Researcher: How does a nanobody grip a loop-rich surface where acidic and basic side chains surround exposed aromatic rings? The target is a TatD family deoxyribonuclease from Bacteroidales.

Target sequence: MIDSHSHIYSAEFDADRDQVVRRAREAGVTHVILPNENLASLERLAAMHERWPGYVSMTIGLHPEEIGPDYEHELEAMHRKLLAAAACRYVAVGEIGIDLYWDASRRDEQMQALDTQLHWCKEAGIPFIMHCRKGLDECLAVLDNFGEPLPRGVFHSFTGTAAQVEAVRRRGDFYFGVNGIVTFKKSDVPALLPVIGLERILLETDSPYLAPVPKRGTRNESCNIPLVAACVARHLGVSVDEVERATDAGVRDLFFNRREVPHYAGGHDD

Starting nanobody, numbered sequentially rather than by an antibody scheme: QVQLVETGGGLVQPGGSLRLSCTASGFDVEDHDMTWYRQAPGKQRELVAVIVDEDNLTNYTDSVRGRFTISRDNTKNMVYLQMNSLKPEDTAVYYCNVVGRRSWGQGTQVTVSS

Modeller: It has to reconcile charge pairing with shape. Every structure here, and every gain, loss or tie, is a computed estimate rather than a measurement.

Researcher: In the binder's CDR2, Glu54 and Asp55 form salt bridges with target Arg216 and Lys185, respectively, while Gly100 in CDR3 only grazes the target. Tighter or looser binding after E54L+D55N+G100A?

Modeller: Looser, by prediction, with no reliable pose. Removing two acids beside basic residues may be costly, though the three substitutions cannot be separated.

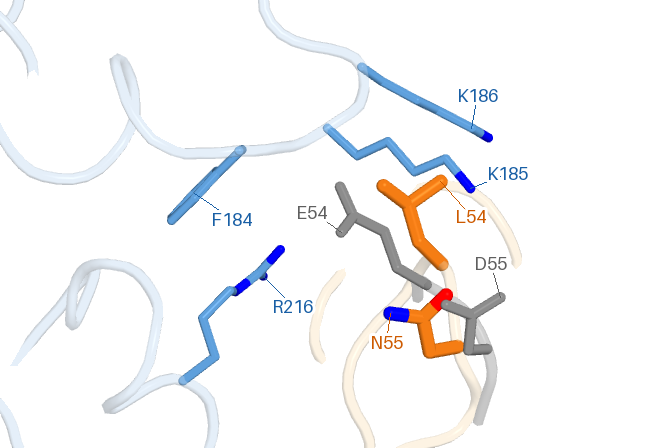
E54L and D55N near target Lys185, Lys186 and Arg216, with old side chains gray, new ones orange and target residues blue. Only one of the repeated predictions is pictured each time, with dashes for its possible hydrogen bonds; a bond that most other predictions lack is treated as absent in the text.

Researcher: Binder Val98 and Arg101 rest against target Trp102. Does V98P+G100Y+R101G hurt or help?

Modeller: It is predicted to hurt, and the placement becomes uncertain. Glycine gives up side-chain packing, and tyrosine may crowd the loop.

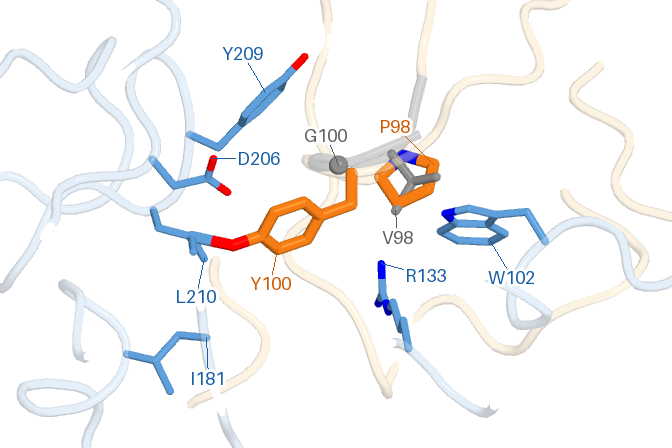
G100Y and V98P near target Trp102, Arg133 and Tyr209.

Researcher: Binder Asp53 forms a salt bridge with target Arg216. Is D53T a predicted improvement on the parent?

Modeller: No, roughly equal. Thr53 hardly reaches the arginine, so this bridge seems dispensable, perhaps because binder Asp33 and Glu54 also pair with it. The parent stays.

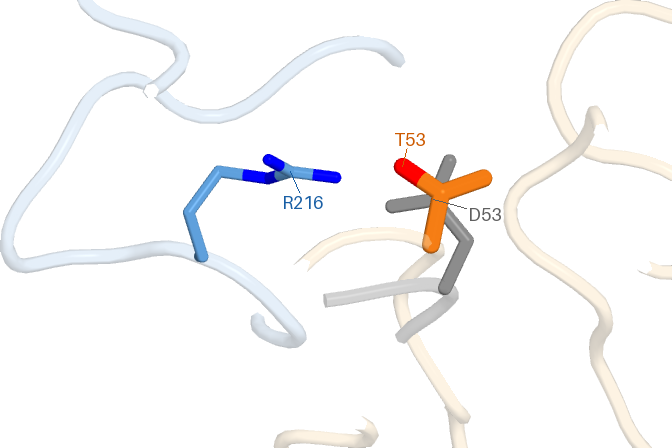
D53T beside target Arg216.

Researcher: What is R101M likely to do, given that binder Arg101 lies against target Trp102?

Modeller: Likely nothing, so it is not kept. Met101 covers the same ring, which binder His32 now touches too. The contact appears to need packing more than charge.

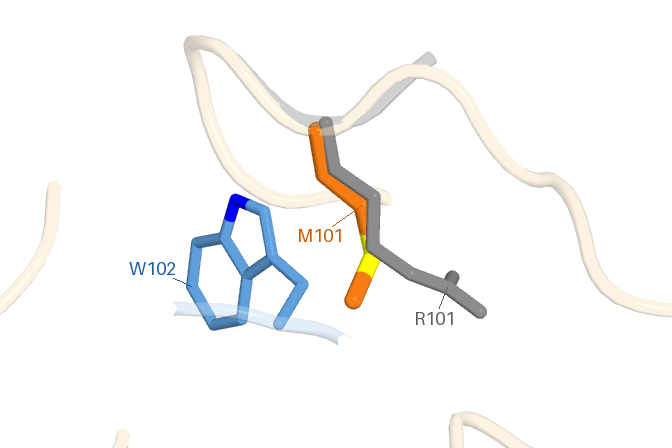
R101M beside target Trp102.

Researcher: Binder Asp33 pairs with target Arg216, Val50 touches target Gly217, and Asp55 pairs with target Lys185. Does D33W+V50Y+D55Q improve or worsen binding?

Modeller: It worsens predicted binding sharply, leaving no trustworthy pose. Two salt bridges are forfeited, and two large rings may not fit against this target loop.

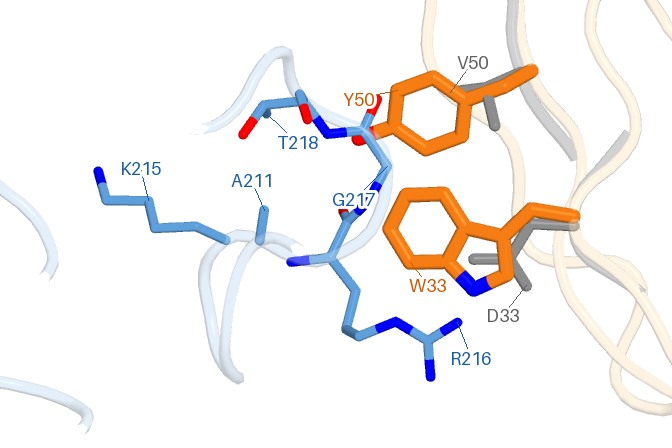
V50Y and D33W, laid onto the parent's pose, near target Lys215, Arg216 and Gly217.

Researcher: What does D33Y+G100S do to the interaction? It replaces that same Arg216 partner and the lightly touching glycine.

Modeller: It loosens the modelled interaction greatly, again without a dependable pose. Both candidates with an aromatic at 33 fare badly, suggesting that the aspartate matters, but neither isolates it.

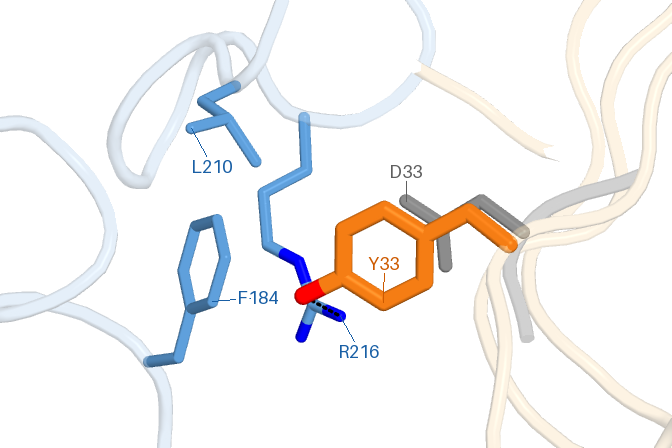
D33Y near target Phe184, Leu210 and Arg216.

Researcher: Binder Val99 meets target Tyr209, and binder Arg102 pairs with target Glu37 while leaning on His63 and Glu65. Tighter or looser after V99K+R102H?

Modeller: Neither, really, in the predictions. Lys99 keeps Tyr209 and hydrogen-bonds to the backbone of target Thr218. His102 loses the salt bridge but hydrogen-bonds to target Glu65 and Glu66, which may compensate. The parent stands.

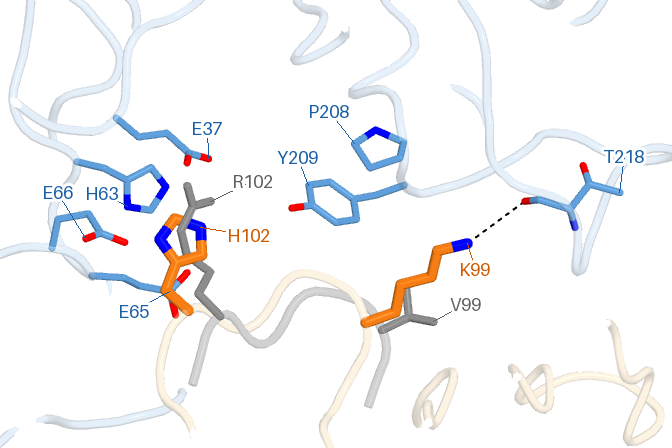
R102H and V99K near target Glu37, Glu65, Glu66, Tyr209 and Thr218.

Researcher: Binder Asp28 has no steady contact, His32 hydrogen-bonds to target Tyr101, and Val52 sits against target Arg216. Does D28T+H32F+V52D hurt or help?

Modeller: It hurts predicted binding, and no pose is convincing. Phenylalanine cannot keep that hydrogen bond, and another acid in an already acidic CDR2 may be unfavorable.

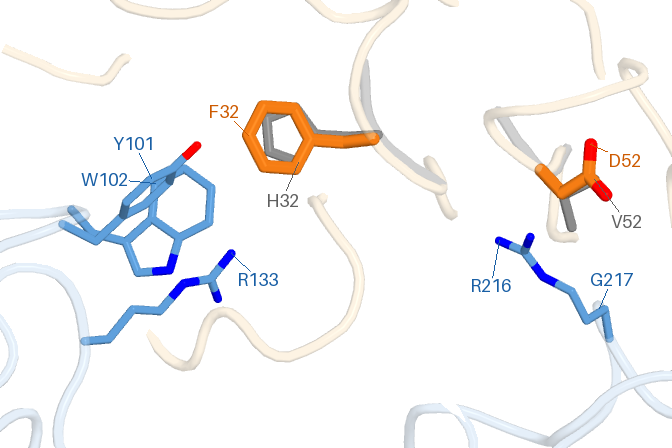
H32F and V52D near target Tyr101, Arg133 and Arg216.

Researcher: Is V52Q+R101L+R102K a predicted improvement? The old residues contact target Arg216, Trp102 and the Glu37 patch, respectively.

Modeller: No, a step backward, with no settled pose. Lysine retains the charge but not arginine's broad hydrogen-bonding head, though any of the three could be responsible.

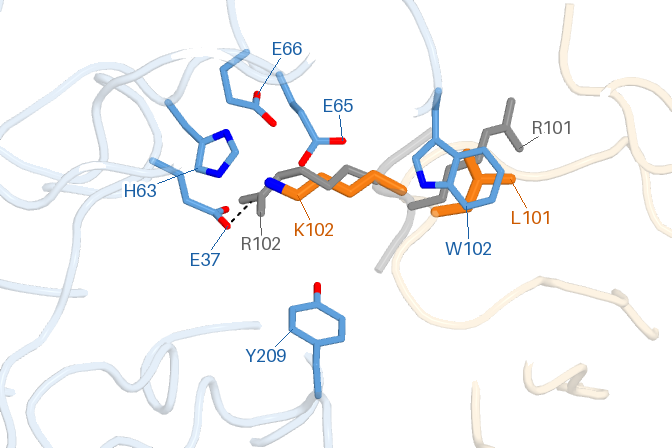
R102K and R101L near target Glu37, Glu65 and Trp102.

Researcher: Binder Leu57 makes no lasting contact, and Val98 touches target Trp102. What is L57K+V98P likely to do?

Modeller: Likely enhance binding, so this becomes the parent. Lys57 stays clear of the target, and Pro98 keeps Trp102. Binder His32 gains contact with Trp102, and Glu54 with target Lys186. Proline might stiffen CDR3 usefully, but it also appears in an earlier losing candidate, so the credit is uncertain.

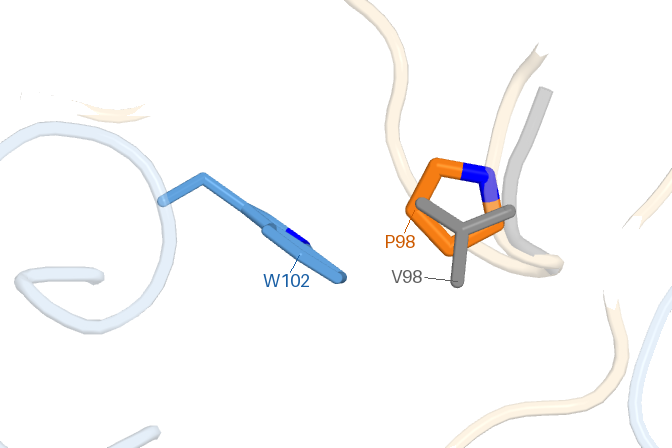
V98P beside target Trp102.

Researcher: Binder His32 now touches target Tyr101 and Trp102, while Val52 and Asp53 engage target Arg216. Does H32E+V52T+D53S improve or worsen binding?

Modeller: It improves predicted binding, and all three carry forward. Glu32 keeps the Tyr101 hydrogen bond and both ring contacts, adding a salt bridge to target Arg133. Thr52 still packs against Arg216, while Ser53 only brushes it. The new charge pair is a plausible cause, though not isolated here.

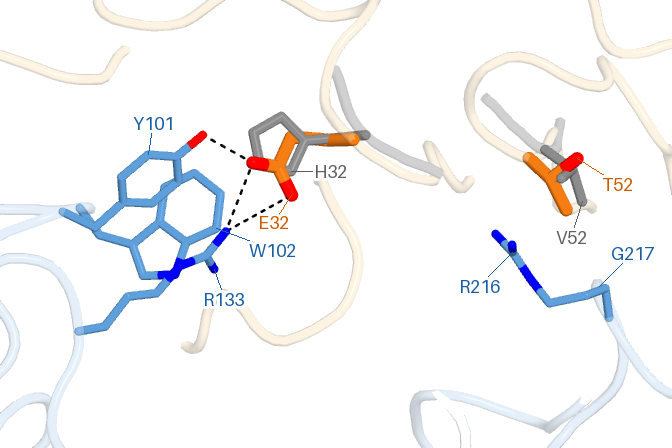
H32E and V52T near target Tyr101, Trp102, Arg133 and Arg216.

Researcher: Binder Arg101 still covers target Trp102, and Arg102 now pairs with target Glu37 and Glu65 and hydrogen-bonds to His63. What does R101Y+R102F do to the interaction?

Modeller: It loosens it greatly in the prediction. Tyr101 of the binder retains the tryptophan contact, but Phe102 merely rests on target Glu65 and Tyr209. Leaving that acidic patch without a polar partner is the likelier cause.

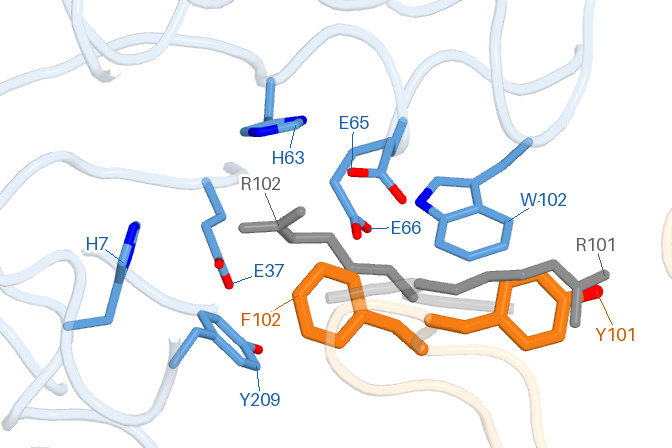
R102F and R101Y near target Glu37, His63, Glu65, Trp102 and Tyr209.

Researcher: Binder Lys57 has no steady partner. Tighter or looser after K57I?

Modeller: Tighter, as modelled, giving a new parent. Ile57 packs against target Arg216 and removes a positive charge near it. Shape may matter too, since the original leucine makes no such contact, albeit in a different background.

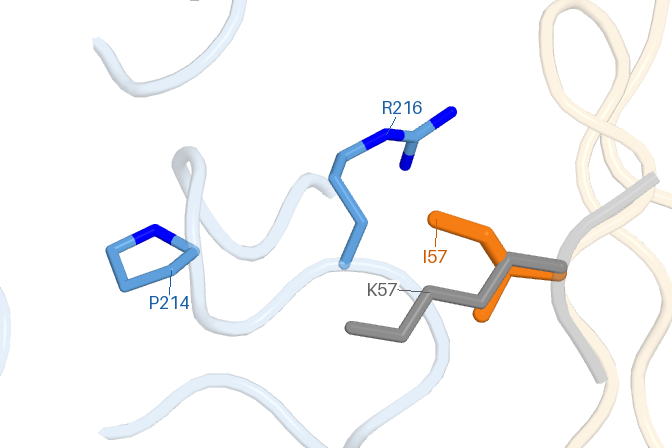
K57I near target Pro214 and Arg216.

Researcher: Binder Glu32 engages target Tyr101, Trp102 and Arg133. Does E32A hurt or help?

Modeller: It hurts predicted binding, so glutamate stays. Ala32 holds none of those contacts. This single substitution supports the side chain's importance without separating its salt bridge from its hydrogen bond and packing.

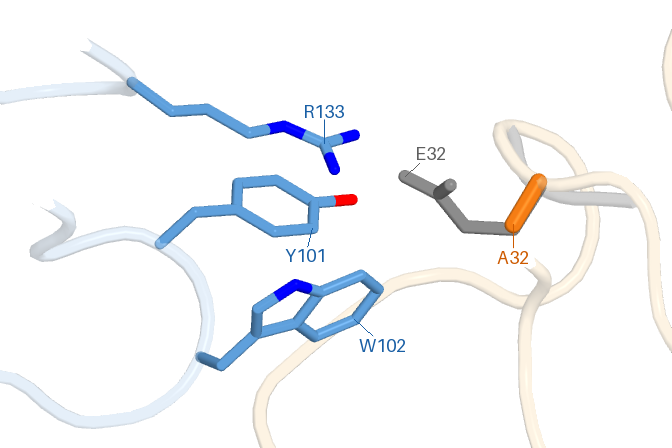
E32A near target Tyr101, Trp102 and Arg133.

Researcher: Which design is best overall?

Modeller: The one carrying H32E+V52T+D53S+L57I+V98P. Its predicted binding is far better than the starting design's, with moderate confidence in the interface.

Final sequence: QVQLVETGGGLVQPGGSLRLSCTASGFDVEDEDMTWYRQAPGKQRELVAVITSEDNITNYTDSVRGRFTISRDNTKNMVYLQMNSLKPEDTAVYYCNPVGRRSWGQGTQVTVSS

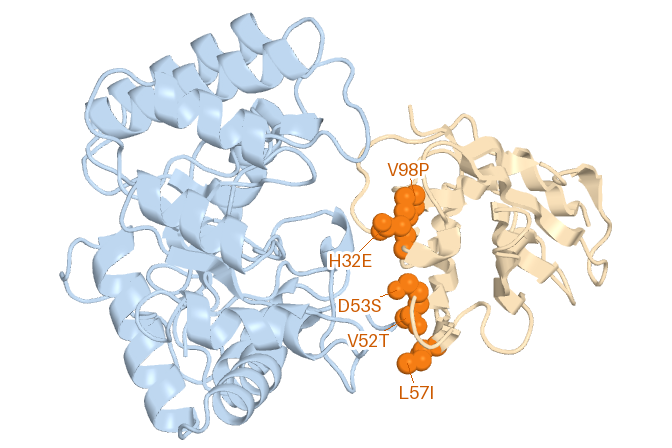
The final complex, with the target pale blue, the binder pale orange and side chains that differ from the start as orange spheres.

Researcher: What does this target want from a binder?

Modeller: The predictions favor glutamate at binder position 32, reaching target Arg133 and Tyr101, and isoleucine at 57 against target Arg216. Those have the most direct support. Combined substitutions also point to Asp33 for Arg216, Glu54 along target Lys185 and Lys186, and arginine or another polar partner at 102 for the target's glutamates. Binder Pro98 and a long side chain at 101 cover target Trp102, while position 53 needs no charge.

They disfavor trimming position 32 to alanine. Less certainly, they argue against aromatics at 33, phenylalanine at 102, neutralizing 54 and 55 together, and replacing Gly100, which changes only in losing combinations.